# Minibinder edits against a Fusobacterium flavin reductase like domain-containing protein

The target was the flavin reductase like domain-containing protein from Fusobacterium.

Target sequence: MRQNYETSKLYYGFPVILLGYKDANFKYNFTTNSSSYTLGDMMVIGFHSRSNAAKQIMNFKEFTVNVPSENLMNEIEIGGFFHKVDKIPLSKLEYEIGEFVDAPLFTACPISIECKVENIVMYGETANVIASIKKRVVNSNLIEDGKLNSDKLNPVIFLGDEHEKIYRYLRNLSDKAGKFYKNQFE

Starting minibinder: MRMERVRVKTRKGKIVEAEADPEILEDILKTAEEEFFGRELSEEEKKDIIAFYLEALIRARSQ

The predicted pose of the binder on its target:
Amino acid sequence: MRQNYETSKLYYGFPVILLGYKDANFKYNFTTNSSSYTLGDMMVIGFHSRSNAAKQIMNFKEFTVNVPSENLMNEIEIGGFFHKVDKIPLSKLEYEIGEFVDAPLFTACPISIECKVENIVMYGETANVIASIKKRVVNSNLIEDGKLNSDKLNPVIFLGDEHEKIYRYLRNLSDKAGKFYKNQFE
Amino acid sequence: MRMERVRVKTRKGKIVEAEADPEILEDILKTAEEEFFGRELSEEEKKDIIAFYLEALIRARSQ
């Protein structure tokens, strides 16, 4: 049996990312986000339009997406719980500046992506930032024979509703895409 | 900038003390209530959250 569920928030499994950005007050800053996706060279980020991250990203039109693993949970929570402060020193995250964007790439994250804002679509107080991907940087240990080893990707997954939110972590069970289709013809 | 000496004891008994801006502490607690928990926090939950921030300040300042 299924039911109607009245809620203002439902996270059904979104990767946790750190958004690195230029901050007019602190030079560089970051925030934790779990409302993003990619298609091709397009990156889309959703956030509340009044947040500092939203204001700075809409002003400077550049940002990075950094994909942390579970060893960065303290930094993830610093980025999520703290506002209006310079969070890079609080987190001790080391960073490099992007080749195409004036924003920090956090070197402790296995993946960093340089993004330029192309369009901003408002829905109420939610800003949907549509960006072009300019560069993807990955840890060398994720690459085998010039290809990504997807079994070594361990993003943190954010789930929950307006009452309780949790993090879940990937474990070492996977199937290659196409396996179940192929099984039906053997 | 108004810095005050802030001291809290966590639910596990850890005492954390640092100089902090009370307005930033108030904003951190409002964020936790509104964006993460969806309810008012107990005094002990507030102390744990403040301790998390104070520990981050101490680490940043000890560099």
């Amino acid at each position: 049996m299924r039911q109607n569920y009245e809620t203002s928030k439902l996270y059904y499994g979104f990767p946790v990312i750190l958004l690195g950005y230029k901050d007019a007050n602190f030079k560089y800053n970051f925030t934790t986000n779990s409302s993003s996706y990619t298609l091709g060279d397009m990156m889309v980020i959703g956030f509340h339009s009044r947040s500092n991250a939203a204001k700075q990203i809409m002003n400077f039109k550049e940002f990075t997406v950094n994909v942390p693993s579970e060893n960065l949970m303290n930094e993830i929570e610093i980025g999520g719980f703290f506002h209006k402060v310079d969070k890079i020193p609080l987190s001790k995250l080391e960073y490099e500046i992007g080749e195409f964007v004036d924003a920090p790439l956090f070197t402790a994250c296995p993946i960093s992506i340089e993004c330029k804002v192309e369009n901003i679509v408002m829905y109420g107080e939610t800003a949907n930032v549509i960006a072009s991907i300019k560069k993807r940087v990955v840890n060398s240990n994720l690459i085998e024979d010039g290809k990504l080893n997807s079994d070594k990707l361990n993003p943190v997954i954010f789930l929950g509703d307006e009452h309780e939110k949790i993090y879940r972590y990937l474990r070492n069970l996977s199937d290659k895409a196409g396996k179940f289709y192929k099984n039906q013809f053997e | 900038m108004r810095m005050e000496r802030v001291r809290v004891k966590t639910r596990k008994g850890k005492i954390v003390e640092a100089e902090a801006d009370p307005e930033i502490l108030e904003d951190i607690l409002k964020t936790a209530e509104e964006e993460f928990f969806g309810r008012e926090l107990s005094e002990e939950e507030k102390k744990d959250i403040i301790a998390f921030y104070l520990e981050a300040l101490i680490r940043a300042r000890s560099q």

All structures and effects on binding described here were computed rather than measured, and the predictions may be mistaken.

## Helix 1 and the target surface from Gly80 to Val85

The first mutant, p.Phe36Ser, ranked lower than the starting design. In the parent, Phe36 of binder helix 1 lay against target Gly80 and Phe81, but with serine the binder could not be placed reliably on the target. Glycine has no side chain and leaves a shallow surface that a flat ring can cover. A small, polar serine probably left both that surface and the neighbouring target ring exposed.

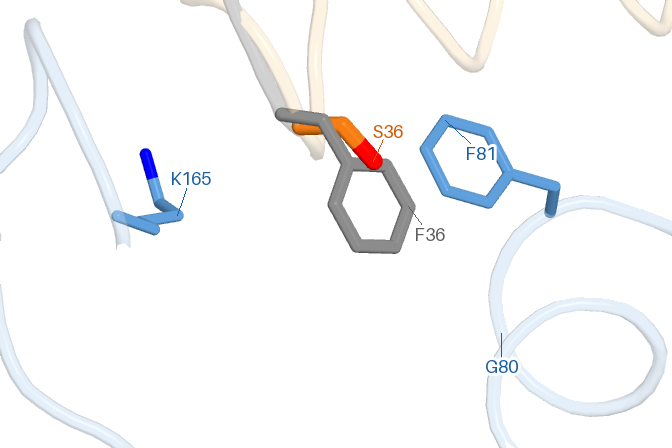
Close-up of p.Phe36Ser laid onto the parent's pose near target Gly80, Phe81 and Lys165, with the old side chain in gray, the new one in orange and target residues in blue. Dashes in these pictures mark polar contacts in a single prediction; a bond that most other predictions lack is treated as absent in the text.

The double mutant p.Phe36Tyr + p.Arg59Asp was predicted to improve binding and became the parent. Tyr36 kept the contacts with target Gly80 and Phe81 and also reached target Phe158. On binder helix 2, Arg59 had made a backbone hydrogen bond with target Lys92, whereas Asp59 rested against that lysine and formed a salt bridge, replacing like charges with opposite ones. Binder Glu35 also gained a salt bridge to target Lys9. Both edits made chemical sense, and this mutant alone could not divide the credit.

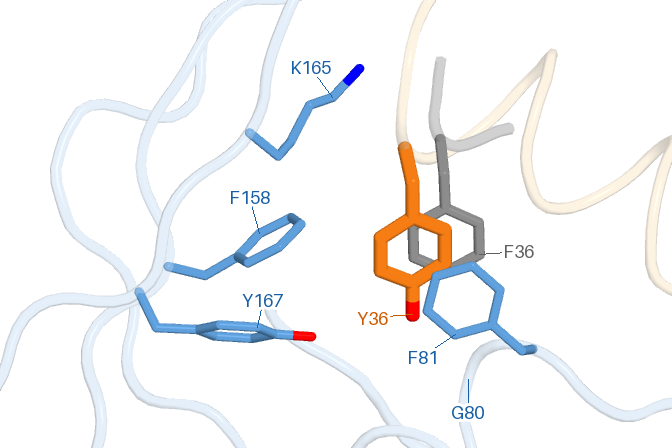
Close-up of p.Phe36Tyr with target Gly80, Phe81, Phe158, Lys165 and Tyr167.

With p.Ile24Val + p.Tyr53Arg, the design was expected to be a much weaker binder. In the parent, Ile24 on helix 1 touched target Val85, and Tyr53 on helix 2 leaned on target Phe82. The mutant had no dependable bound arrangement. Valine shortened one nonpolar contact, while arginine put a flexible, charged chain where two rings had met. Either edit, or both, could have been responsible.

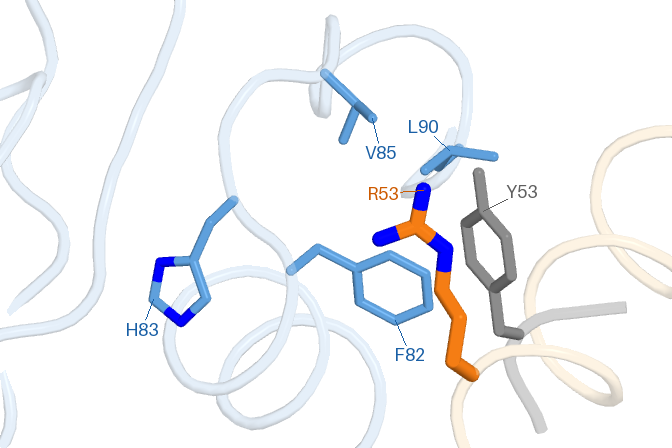
Close-up of p.Tyr53Arg with target Phe82, His83, Val85 and Leu90.

## Helix 2 and the target surface from Glu77 to Leu90

Binding was predicted to be greatly impaired by p.Phe52Leu. The parent's Phe52, on helix 2, sat against Glu77 and Ile78 of a target helix and Phe82 of the following loop. With leucine, the complex could no longer be modelled with confidence. Since leucine is also hydrophobic, the site appeared to need more than a nonpolar group, most likely the breadth and flatness of a ring.

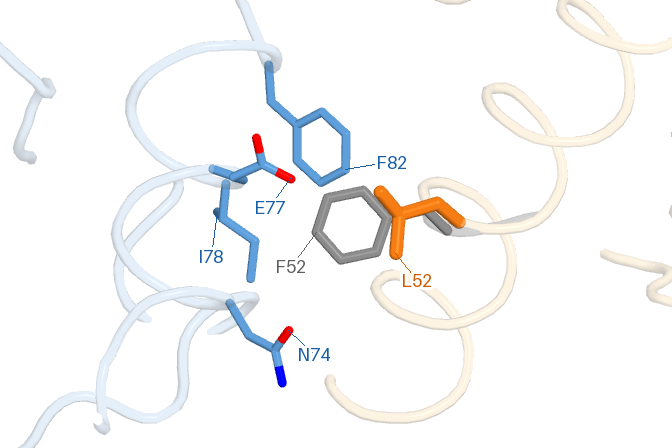
Close-up of p.Phe52Leu with target Asn74, Glu77, Ile78 and Phe82.

At the same position, p.Phe52Lys also ranked far below the parent. No trustworthy pose replaced the one in which the ring had met target Glu77, Ile78 and Phe82. Lysine could in principle have paired with the glutamate, but any such attraction apparently fell short of making up for a thin, charged chain beside two hydrophobic target residues.

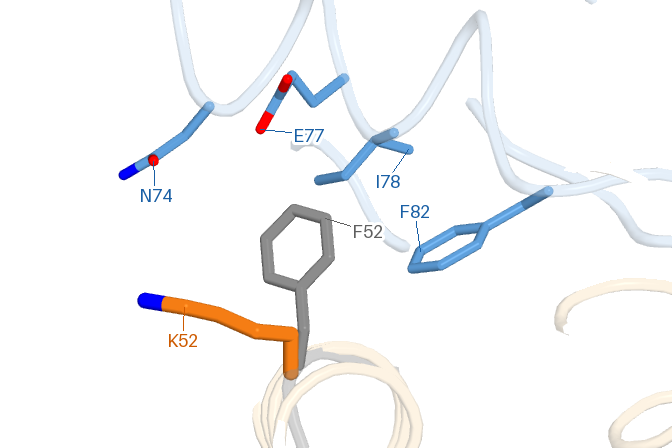
Close-up of p.Phe52Lys laid onto the parent's pose, with target Asn74, Glu77, Ile78 and Phe82.

The mutant p.Ala56Ile was predicted to bind far more weakly. Binder Ala56, one helical turn beyond Phe52, had touched target Leu90 with its methyl group, and with isoleucine the binder's position became uncertain. Leu90 would ordinarily be a good partner for isoleucine, so the likely problem was space. A larger, branched side chain may have kept helix 2 from lying close to the target.

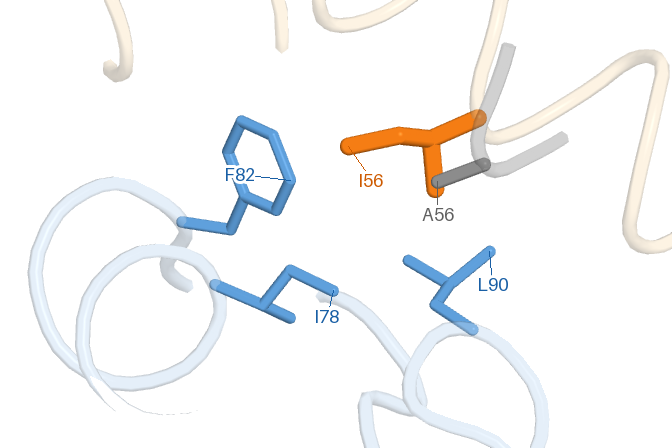
Close-up of p.Ala56Ile with target Ile78, Phe82 and Leu90.

## The contacts around target Phe81, Lys84, Leu90 and Lys92

A large drop in predicted binding followed p.Phe37Asn. In the parent, Phe37 on helix 1 was among the binder residues gathered around target Phe81, and the mutant yielded no convincing complex. Asparagine is smaller and polar, so it would have covered the target ring poorly. It may also have weakened the binder's own packing near the end of helix 1.

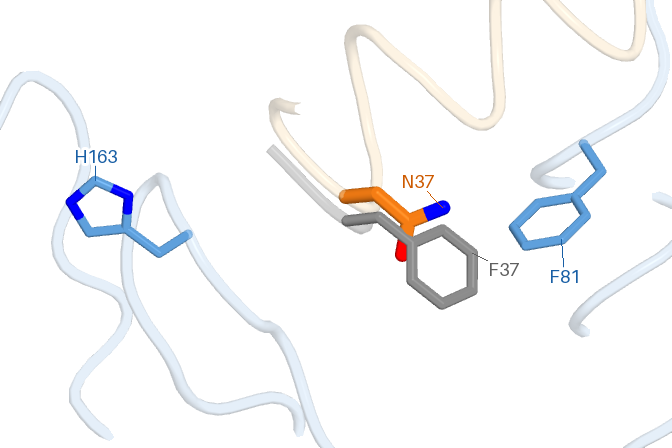
Close-up of p.Phe37Asn with target Phe81 and His163.

The edit p.Ala56Val was predicted to diminish binding, though less severely than isoleucine had. Val56 kept the contact with target Leu90 and added target Ile78 and Phe82, while binder Asp59 gained a backbone hydrogen bond with target Lys92. However, binder Phe37 lost target Phe81, and binder Leu57 lost target Leu90. The extra bulk seemed to win local contacts by displacing others, consistent with a tight space that suited alanine.

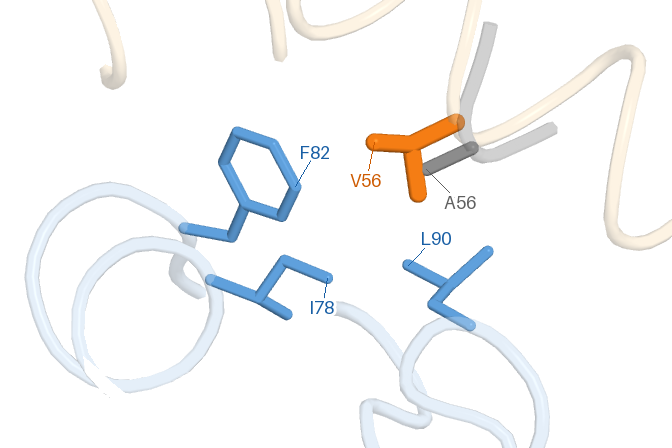
Close-up of p.Ala56Val with target Ile78, Phe82 and Leu90.

Predicted binding was essentially unchanged by p.Asp27Asn + p.Asp59Ala, and the parent was kept. Binder Asp27 on helix 1 had formed a salt bridge with target Lys84, as Asp59 had with target Lys92. Asn27 and Ala59 only grazed those lysines. Losing both charge pairs at so little cost suggested that they contributed little, as is common when water competes for exposed charges. It also hinted that the earlier gain owed more to Tyr36, or to removing Arg59, than to the new salt bridge.

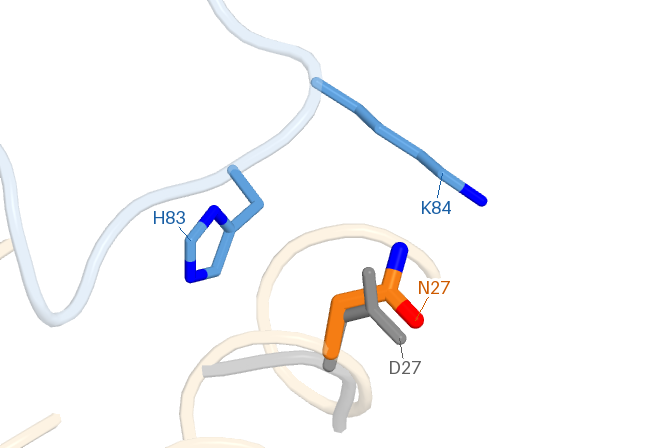
Close-up of p.Asp27Asn with target His83 and Lys84.

The mutant p.Phe52Glu was expected to be a far weaker binder. Its placement was too uncertain to show what became of the parent's contacts with target Glu77, Ile78 and Phe82. Glutamate would have brought a negative charge close to Glu77, but repulsion could not be the general explanation, because leucine and lysine had also fared badly. The loss common to all three was the aromatic ring.

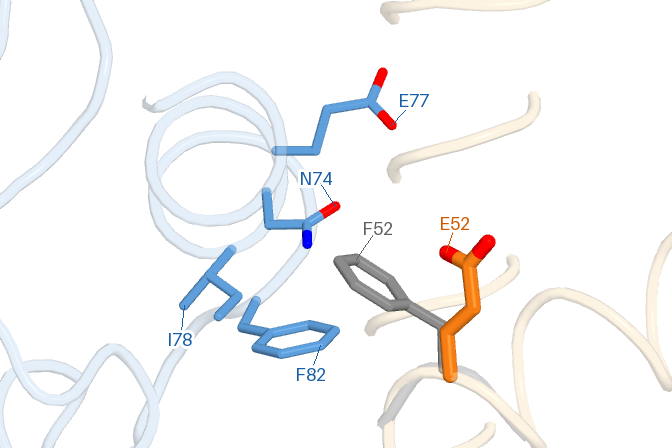
Close-up of p.Phe52Glu laid onto the parent's pose, with target Asn74, Glu77, Ile78 and Phe82.

## The binder side chains facing target Gly80 and Phe81

The edit p.Ile49Leu was predicted to boost binding and was carried forward. Ile49, on binder helix 2, had made no consistent contact with the target, whereas Leu49 reached target Phe81. Binder Thr31 lost its contact with that ring. Leucine has the same volume as isoleucine but branches farther from the backbone, which probably turned its methyl groups toward the ring. Its greater preference for helices may have helped as well.

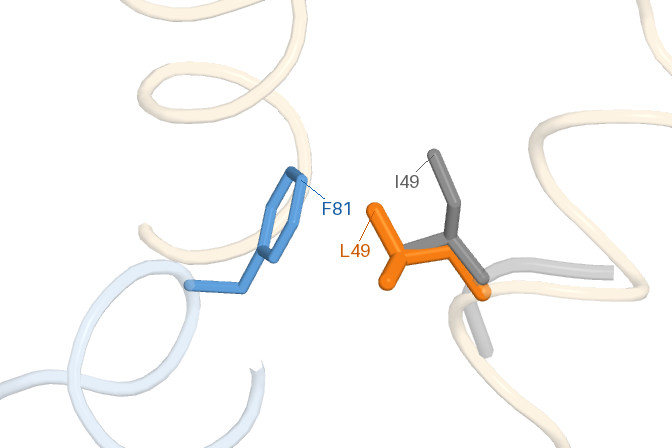
Close-up of p.Ile49Leu with target Phe81.

The pair p.Tyr36Lys + p.Ala56Phe ranked far lower than this new parent. Binder Tyr36 had covered target Gly80, Phe81 and Phe158, and binder Ala56 had met target Leu90, but the mutant had no reliable binding mode. One edit removed a ring from an aromatic patch, while the other added a ring where even valine had seemed too large. Their separate effects could not be read from this mutant.

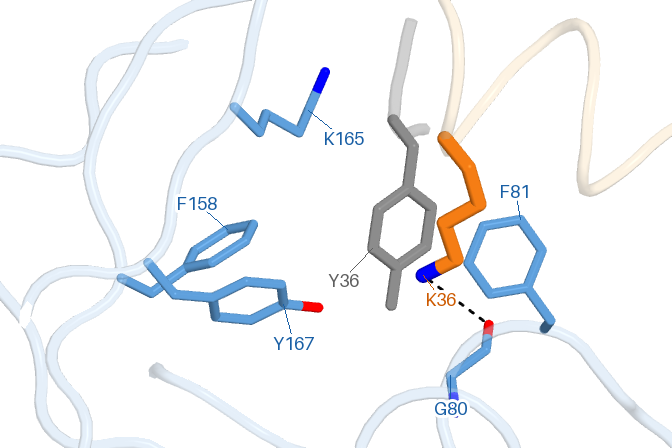
Close-up of p.Tyr36Lys with target Gly80, Phe81, Phe158, Lys165 and Tyr167.

With p.Ala32Val, the binder was predicted to bind more tightly, and this mutant became the parent. Both Ala32 and Val32, on helix 1, touched target Phe81. Around them, binder Thr31 regained its contact with that ring and binder Phe52 acquired one, while binder Phe37 lost its own. Valine probably filled spare room and settled the ring more snugly between the binder's helices. The same substitution had ranked lower at position 56, so the value of added bulk appeared to depend on the space available.

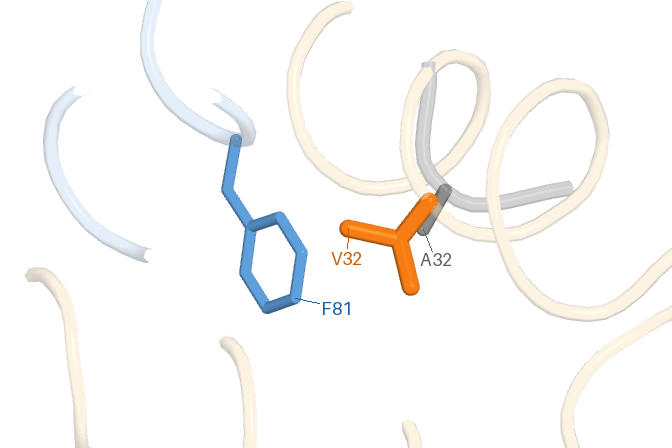
Close-up of p.Ala32Val with target Phe81.

On its own, p.Tyr36Lys was predicted to impair binding severely. In the parent, Tyr36 lay against target Gly80, Phe81 and Phe158 and shared a backbone-to-backbone hydrogen bond with target Lys165. Lys36 still touched Gly80, hydrogen-bonded to its backbone and kept a backbone hydrogen bond with Lys165, but it lost both phenylalanines.

Elsewhere, binder Thr31 and Phe52 lost target Phe81, and binder Glu35 traded a backbone hydrogen bond with target Lys165 for one with target Lys9. Binder Phe37 picked up target Phe81, and binder Ala56 picked up target Phe82. These new contacts apparently could not replace the aromatic packing. The lysine alone might therefore have been enough to explain the earlier double mutant, leaving the effect of Phe56 unresolved.

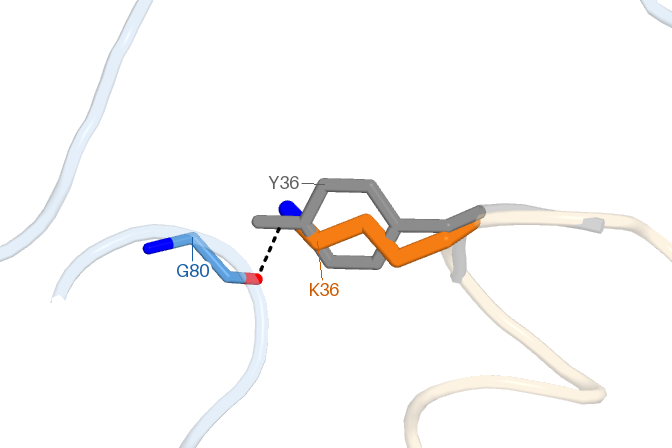
Close-up of p.Tyr36Lys with target Gly80, the parent binder being laid onto the mutant's pose.

The mutant p.Ile28Leu + p.Tyr36Phe was expected to be a weaker binder than the parent. On helix 1, Ile28 had touched target Phe82, and Leu28 touched both Phe81 and Phe82. Binder Phe36 kept the tyrosine's contacts with target Gly80, Phe81 and Phe158, but the backbone hydrogen bond with target Lys165 was gone. That loss may have mattered, although it could not be assigned to either edit.

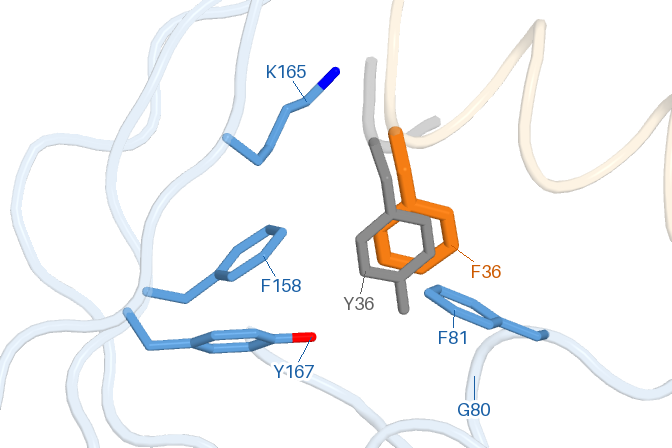
Close-up of p.Tyr36Phe, from the double mutant, with target Gly80, Phe81, Phe158, Lys165 and Tyr167.

Made alone, p.Tyr36Phe also ranked lower. This time Phe36 retained the backbone hydrogen bond with target Lys165 as well as the contacts with target Gly80, Phe81 and Phe158, and the only loss was between binder Phe52 and target Phe81. The comparison favored tyrosine, but the contacts did not clearly explain why, since no hydrogen bond was seen for its hydroxyl. It also showed that Leu28 was not needed to account for a drop in the preceding mutant.

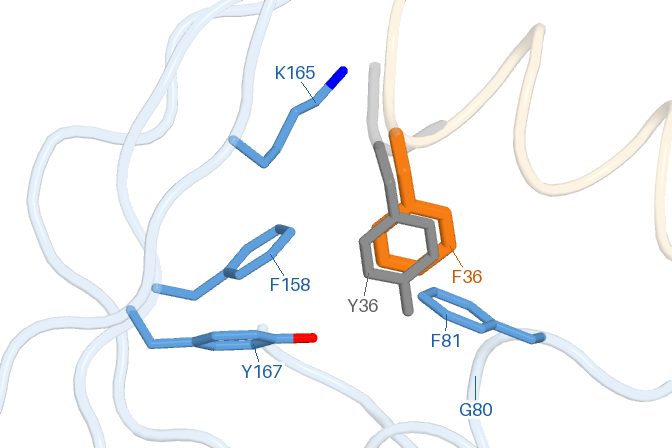
Close-up of p.Tyr36Phe, as a single edit, with target Gly80, Phe81, Phe158, Lys165 and Tyr167.

## The whole interface

The best design carried p.Ala32Val + p.Phe36Tyr + p.Ile49Leu + p.Arg59Asp. It ranked far higher than the starting design, and its interface was predicted with confidence.

Final minibinder: MRMERVRVKTRKGKIVEAEADPEILEDILKTVEEEYFGRELSEEEKKDLIAFYLEALIDARSQ

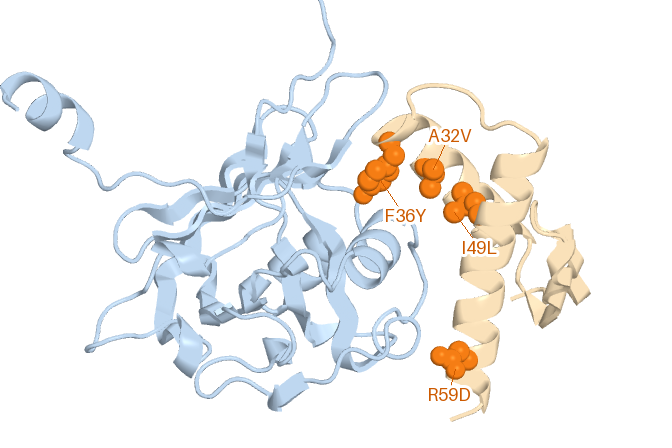
The whole final complex, with the target in pale blue, the binder in pale orange and the side chains that differ from the start as orange spheres.

The predictions favored a largely nonpolar binder face built around target Phe81 and Phe82. Binder Thr31, Val32, Tyr36, Leu49 and Phe52 surrounded Phe81, while binder Ile28, Phe52 and Tyr53 met Phe82. At the margins, binder Ile24 touched target Val85, and binder Ala56, Leu57 and Ala60 covered target Leu90. Binder Glu35 and Tyr36 added backbone hydrogen bonds with target Lys165.

The clearest predicted preferences were for aromatic rings at binder positions 36 and 52. Tyrosine was the best residue tried at 36, and phenylalanine the best at 52. Valine at 32 and leucine at 49 were favored for filling in around target Phe81, whereas position 56 favored the small alanine. Phe37 appeared worth keeping even though it no longer touched the target in the final model, and so did Ile24 and Tyr53, which were only tested together.

The predictions argued against polar or charged replacements for the rings at binder positions 36, 37 and 52, against leucine at 52, and against added bulk at 56. Salt bridges to target Lys84 and Lys92 seemed optional, and neither appeared in the final model. What the predictions favored most consistently was close, well-shaped packing around the target's phenylalanines.